# Reading the interface of a minibinder against YigI

The target was YigI, a medium/long-chain acyl-CoA thioesterase, which is an enzyme that cleaves fatty acyl groups from coenzyme A. The site in question was a stretch of β-strands, together with their connecting loops and nearby helices.

Target sequence: MSDGSYLRSQPDEKYLIRDETGTQTLIGYVVDVSDGVHGRCYLDVGPQHTNRHNVLHGGVATCMLDNACGCTGSLTVDPSGRAPFLTVSMTTHFIAPGRPGRVWATGTVKGGGRSILYIDAVLEHEDGTVIATSTGVFKRVPQEKLT

Starting binder, 68 residues: SLADEIKEFAESDPDDEESAERLLQLLIAAHDSGDSEAMPALAKILDDEDDDAMIEYLLKNGQFFSLN

Here is the predicted structure of the unmutated complex.
């Protein structure tokens, strides 16, 4: 088997974003901007993230996919991964159960322009097993429009 | 056609809340349809950075999902 350590490599802490928002603190995912093109986030799935069947809650999976997409959009603007984007529409397809342990969401730009991007994402276990996928439409909001 | 509707909308030079709502509907429809002709029709809109009406509409209607 090819070495899966690419997904589990330990990027410098300076490329990780922790506890920046209330939602991030509540759920516990970590954003990783080290790739520079594909936004990623990981979550160590524990009892606080699972439903009554010890399976990752679909809402948490969707939150991770949304964050990977937004970060991916943000990386098209600058390398900080923090440029503001709004989710206009997002569709999630649940493929397999998410189990306790580390999972990764990774975004990919599929189309669009400077202002509106079509971004897909994949949520997967560290062994590459796909948990869920998403497609969506995302809108850049220049920072000065936020108050 | 969806592509024709997008082209007609782009030619109207819209600048108000009704136009922002219409644009969002067209973007969602293009995304959902997979229509290969809708994407070229959107090209100018997707690059249009003069979209204050759309931003204002989205912020006013509470759909902001900050992503970092």
């Amino acid at each position: 088997m090819s070495d899966g350590s690419y997904l589990r490599s330990q990027p410098d802490e300076k490329y990780l974003i922790r506890d920046e928002t209330g939602t991030q603190t509540l759920i516990g995912y970590v954003v990783d901007v080290s790739d520079g093109v594909h936004g990623r986030c990981y979550l160590d799935v524990g009892p606080q993230h699972t439903n009554r069947h010890n399976v990752l809650h679909g809402g948490v999976a969707t939150c991770m996919l949304d964050n990977a997409c937004g970060c991916t959009g943000s990386l098209t603007v600058d390398p900080s991964g923090r440029a503001p984007f709004l989710t206009v529409s997002m569709t999630t397809h649940f493929i397999a159960p998410g189990r306790p342990g580390r999972v990764w969401a990774t975004g990919t730009v599929k189309g669009g322009g400077r202002s509106i991007l079509y971004i897909d994402a994949v949520l997967e276990h560290e062994d590459g097993t796909v948990i869920a996928t998403s497609t969506g439409v995302f809108k850049r909001v220049p920072q000065e429009k936020l108050t | 056609s969806l592509a024709d509707e997008i082209k007609e909308f782009a030619e109207s030079d819209p600048d108000d809340e009704e136009s922002a709502e219409r644009l969002l509907q067209l973007l969602i429809a293009a995304h959902d349809s997979g229509d290969s002709e809708a994407m070229p029709a959107l090209a100018k809109i997707l690059d249009d950075e003069d979209d204050d009406a759309m931003i204002e509409y989205l912020l006013k209607n509470g759909q902001f999902f900050s992503l970092n």

Every structure and every effect on binding described here came from a model's predictions, and none was measured. In each round, one or two swaps were made in the best design so far, the incumbent, and the variant was compared with it. The starting binder was the first incumbent, and the model could not place it on the target with confidence.

## Round 1: L27E+D52F

We begin with L27E+D52F, which scored below the starting binder. One swap put a charge in the binder's second helix, and the other removed one from its fourth. Neither design had a reliable pose, so contacts could not explain the drop.

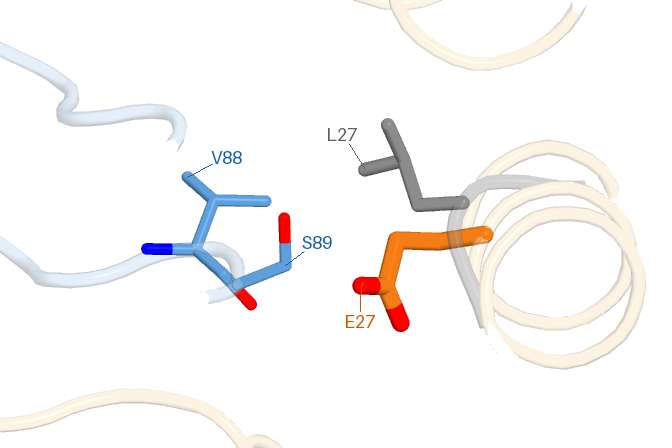
L27E near target V88 and S89, with the old binder overlaid on the new pose; in all close-ups the old side chain is gray, the new one orange and target residues blue. Only one of the repeated predictions is pictured each time, with dashes for its possible hydrogen bonds; the text counts only contacts that most of the models share.

## Round 2: D51T

D51T was computed to be unfavorable. It replaced an acid in a binder loop with a small, neutral side chain. The lost charge may have mattered, but the pose remained too uncertain to identify a partner.

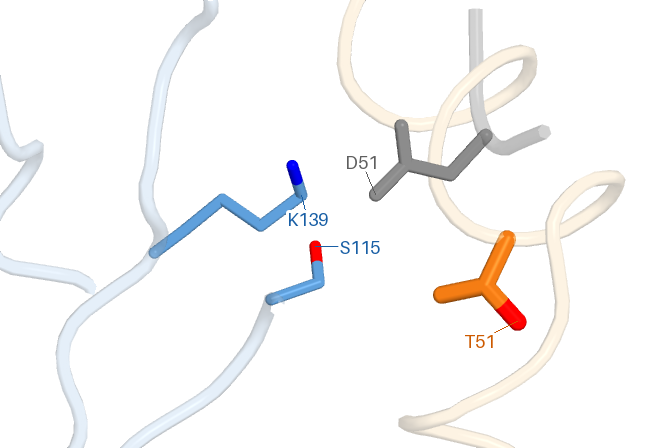
D51T with target S115 and K139.

## Round 3: F65L

With F65L, the calculation saw essentially no change. This position in the binder's strand lost its ring but stayed hydrophobic, and the binder still had no dependable placement. The swap was not kept.

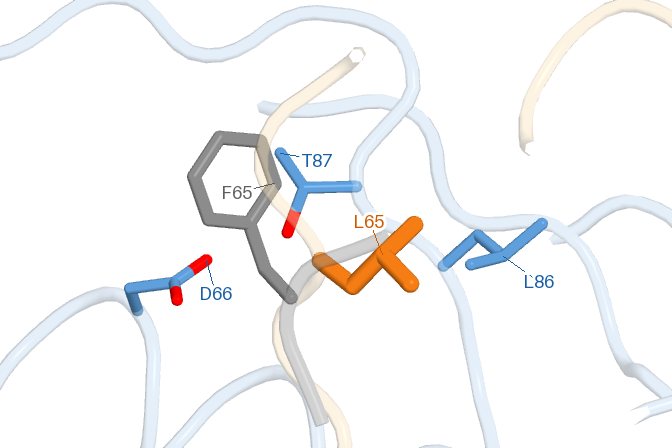
F65L with target D66, L86 and T87.

## Round 4: D51Y

D51Y was disfavored by the calculation, again without a trustworthy pose. A small and a large neutral residue had now both fallen short of aspartate, which hinted that the acid itself was useful.

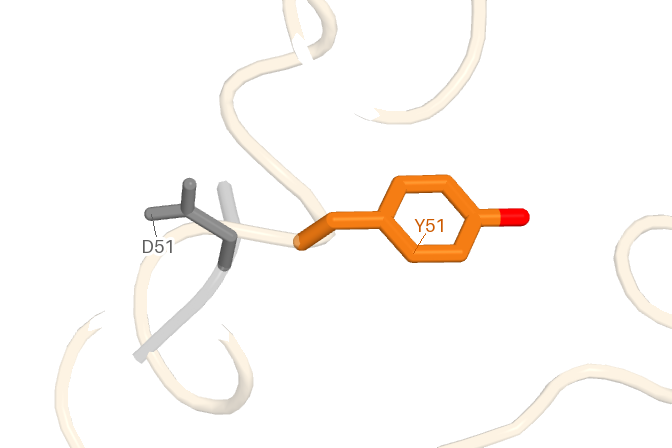
D51Y, with the old binder overlaid on the new pose and no target residue near enough to draw.

## Round 5: Q63Y

Q63Y was expected to enhance affinity greatly, and it became the incumbent. Where the glutamine design had no settled pose, the new tyrosine, in a binder loop, lay against target L86 and V88. An aromatic ring offers a broad surface to such hydrophobic side chains, and this plausibly helped the binder settle on the strand. As a lone swap, it could take the credit.

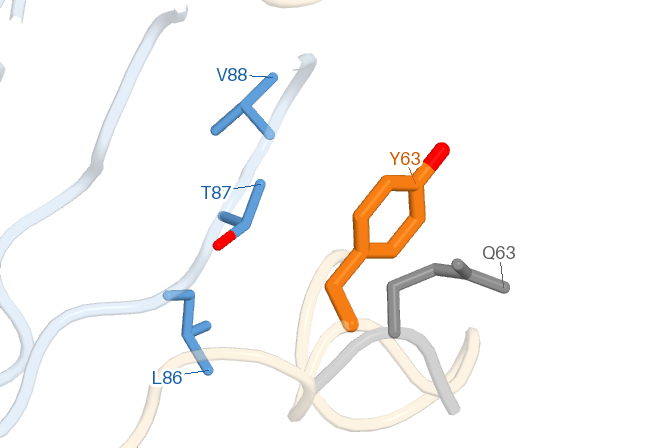
Q63Y with target L86, T87 and V88.

## Round 6: I28L+L42V

The pair I28L+L42V scored above the incumbent and was carried forward. In the second helix, I28 had packed against target V88 and S89, whereas leucine only grazed them. Position 42, in the third helix, brushed target Y118 both before and after.

The gains lay elsewhere. Binder L27 now met target Y118 and V137, and binder L59 met target L86, although binder L24 left target V88. The helices may have settled into a better fit, but the two swaps' contributions could not be separated.

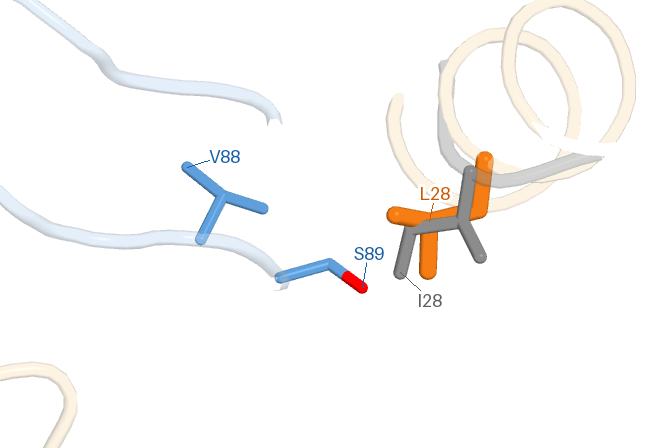
I28L with target V88 and S89.

## Round 7: L27I+E56D

L27I+E56D left predicted binding about where it was, so the incumbent stayed. Binder L27 had touched target I116, Y118 and V137, and isoleucine kept all but Y118. In the fourth helix, E56 had no steady partner, while the shorter aspartate formed a salt bridge with target K145. The loss and gain may have canceled, or both may have mattered little.

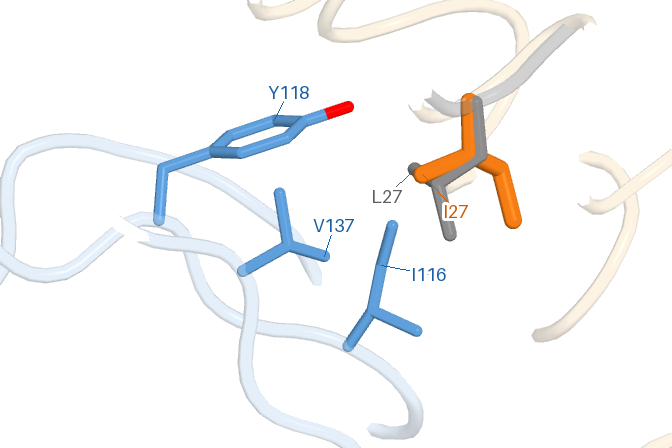
L27I with target I116, Y118 and V137.

## Round 8: D51E+N68W

By the model, D51E+N68W was less likely to bind, and it was dropped. Binder D51 had a hydrogen bond to target S115 and a salt bridge to K139. Glutamate kept both and added bridges to target R114 and R140. At the binder's C-terminus, tryptophan retained asparagine's hydrogen bonds to target S74 and G81, added packing on V31, N67, G70 and C71, and paired with the F85 backbone.

So the interface grew while the prediction worsened, and the contacts did not say why. Perhaps accommodating longer side chains cost more than they returned.

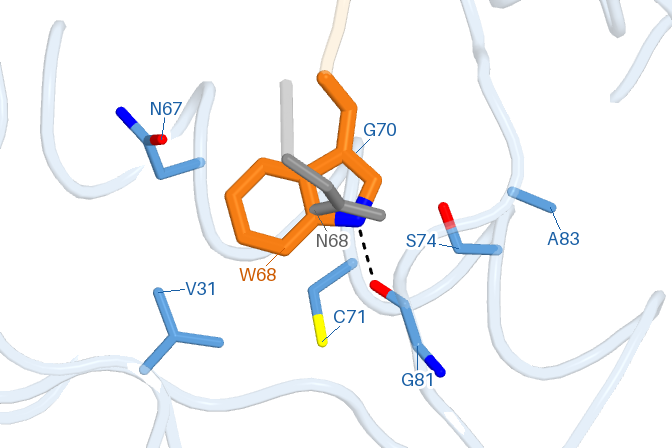
N68W with target V31, N67, G70, C71, S74, G81 and A83.

## Round 9: D15I+L27I

D15I+L27I was computed to be favorable and took over as the incumbent. Position 15, in a loop, had no lasting target contact as either residue. Position 27 went from packing on target I116, Y118 and V137 to lightly touching I116 and V137. Meanwhile, binder I55 gained contact with target V141, and binder S66 gained a hydrogen bond to target T87.

The benefit therefore looked indirect. Recall that L27I alongside E56D had made no difference. That made D15I a tempting explanation, but it was never tested alone.

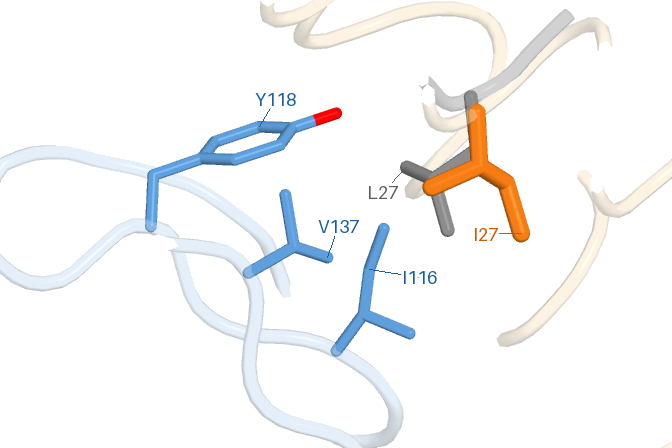
L27I with target I116, Y118 and V137.

## Round 10: F64Y+L67I

F64Y+L67I scored level with the incumbent and was set aside. Binder F64, just before the strand, had rested on target L86, while tyrosine instead made a backbone hydrogen bond with T87. Position 67 traded target L86 and L146 for P84 and F85. The binder's tail apparently had more than one comparable way to lie along the target.

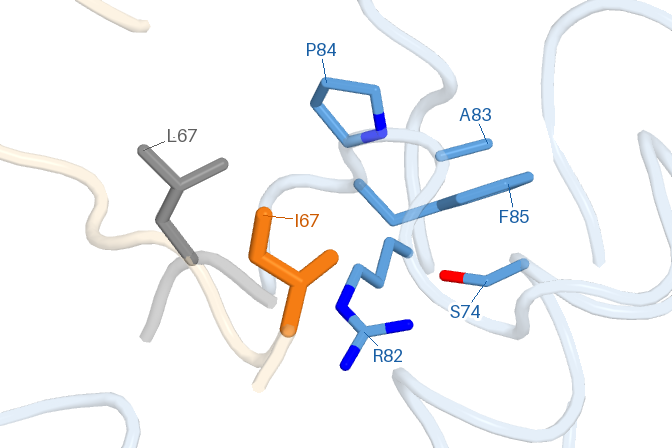
L67I with target S74 and R82 through F85, the old binder overlaid on the new pose.

## Round 11: M39W+I55E

M39W+I55E was expected to reduce affinity sharply and was rejected. In the third helix, tryptophan still touched target Y118 but lost the hydrogen bond that M39's backbone had made to it. In the fourth, I55 had packed on target V141 and K145. Glutamate exchanged V141 for P142 and formed salt bridges with K139 and K145.

Three other binder contacts disappeared: A43 with target I116, D47 with the target S115 backbone, and L59 with target L86. The new charge pairs seemingly could not make up for a poorer fit across both helices.

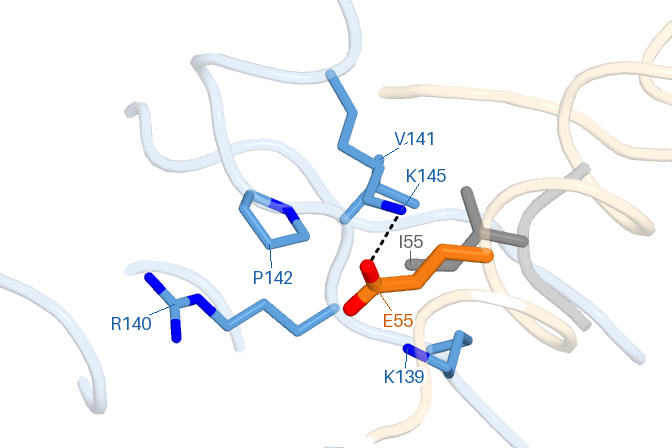
I55E with target K139, R140, V141, P142 and K145.

## Round 12: F65Q

The calculation was roughly indifferent to F65Q, and phenylalanine stayed. Binder F65 had packed on target D66 and T87 and paired with the T87 backbone. Glutamine held no steady contact, and the links from binder I55 to target V141 and binder S66 to target T87 also went. Together with F65L, this suggested that the ring was dispensable, however well placed it looked.

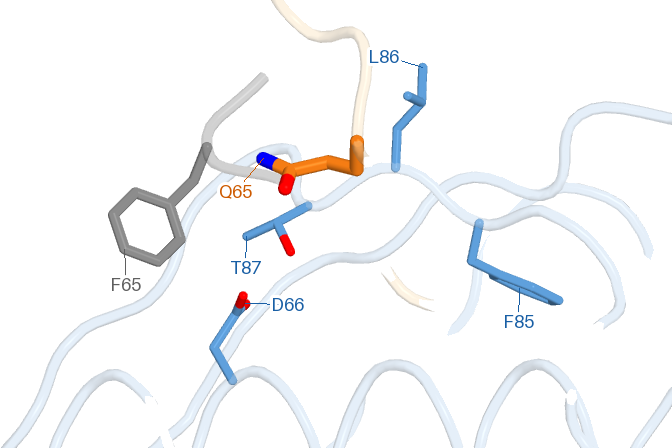
F65Q with target D66, F85, L86 and T87, the old binder overlaid on the new pose.

## Round 13: L28W+D47E

L28W+D47E scored far below the incumbent and went no further. Tryptophan turned leucine's glancing contact into packing on target V88, with a hydrogen bond to its backbone. In the third helix, D47 had hydrogen-bonded to the backbone of both target R114 and S115, but glutamate kept only the R114 bond.

Binder H31 shifted from target Y118 to S89 and M90, binder M39 lost its bond to Y118, and binder A43 left target G112. Either the bulky ring or the longer acid could have displaced the helices.

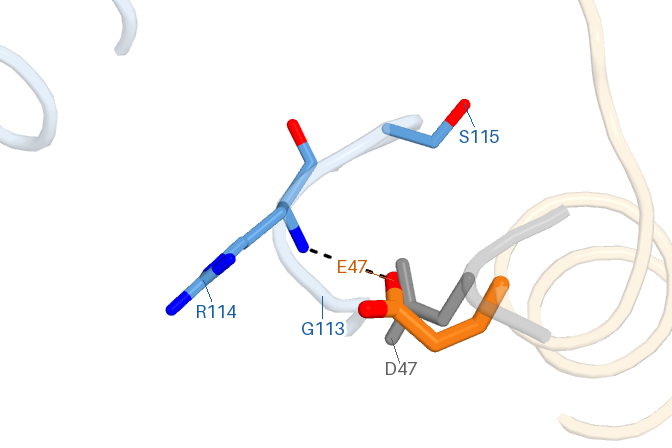
D47E with target G113, R114 and S115.

## Round 14: D47P+F64P

The calculation strongly disfavored D47P+F64P, which was discarded. Binder D47 had gripped the target's G113–S115 loop and binder F64 had covered target L86, but the variant had no credible pose. Proline lacks the carboxylate that accepted those hydrogen bonds, and it restricts the backbone, so it may have disturbed the helix, the approach to the strand, or both.

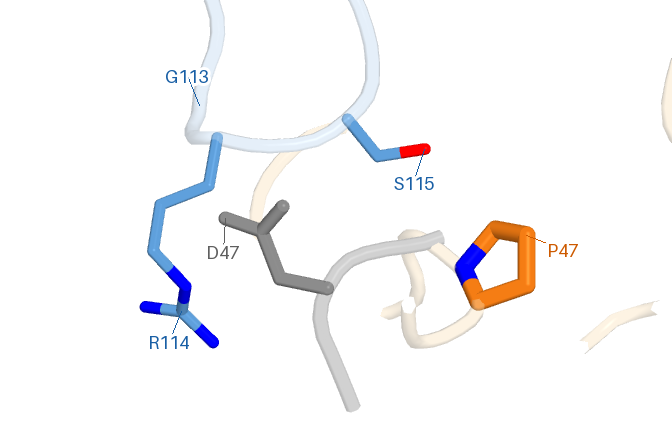
D47P with target G113, R114 and S115, the variant overlaid on the earlier design's pose.

## Round 15: L28Y+L67M

L28Y+L67M was less likely to bind, by the model, and the incumbent held. Tyrosine pressed on target V88 and S89, which leucine had only skimmed. Methionine left target L86 and L146 for V31, G70 and C71. Binder M39 lost its bond to target Y118, binder A43 lost target I116, and binder L59 lost target L146, despite some new contacts elsewhere.

As in round 13, a large ring at position 28 coincided with a loosened third helix. Crowding was a reasonable guess, though both rounds included a second swap.

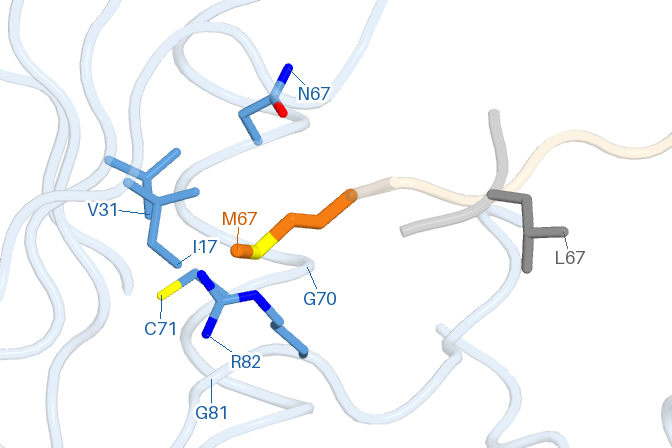
L67M with target I17, V31, N67, G70, C71, G81 and R82, the old binder overlaid on the new pose.

## Round 16: A43Q+I55W

A43Q+I55W was computed to be highly unfavorable and was not adopted. Binder A43 had nestled against target G112 and I116, and binder I55 against target V141 and K145. With both enlarged, the model could no longer place the binder confidently. At least one of these spots probably lacked room for the extra bulk.

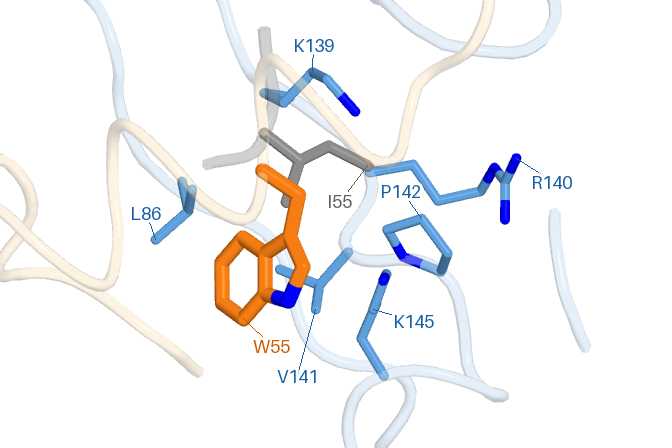
I55W with target L86, K139, R140, V141, P142 and K145.

## What this target wants from a binder

The best design was the one from round 9, carrying D15I+L27I+I28L+L42V+Q63Y. It scored far above the start and had a confidently predicted interface.

Final binder: SLADEIKEFAESDPIDEESAERLLQLILAAHDSGDSEAMPAVAKILDDEDDDAMIEYLLKNGYFFSLN

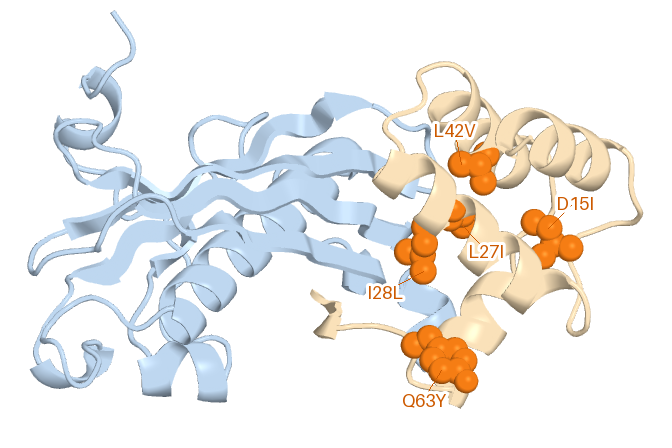
The final complex, with the target pale blue, the binder pale orange and the side chains that differ from the start as orange spheres.

The predictions favored hydrophobic cover for target L86, supplied by binder L58, L59, F64 and L67. Tyrosine at binder position 63 brought the one large gain, although it was not among the final design's main contacts. Beside this patch, the backbone of binder residues 65, 66 and 68 paired with target T87 and F85, and the side chain at 65 tolerated change.

A second patch, around target I116 and Y118, was held by binder H31, M39, A43 and L46. The favored design kept a small residue at 43 and moderate aliphatic ones at 28 and 55. It also kept short acids: binder D47 against the target's R114–S115 backbone, D51 against target S115 and K139, and D52 against target K145.

The predictions argued against neutral replacements at binder position 51. With less certainty, since these swaps came in pairs, they also argued against large rings at 28, 39, 55 and 68, glutamine at 43, glutamate at 47, 51 or 55, and proline at 47 or 64. Above all, they favored preserving the fit across both patches over adding salt bridges or bulk at any one spot.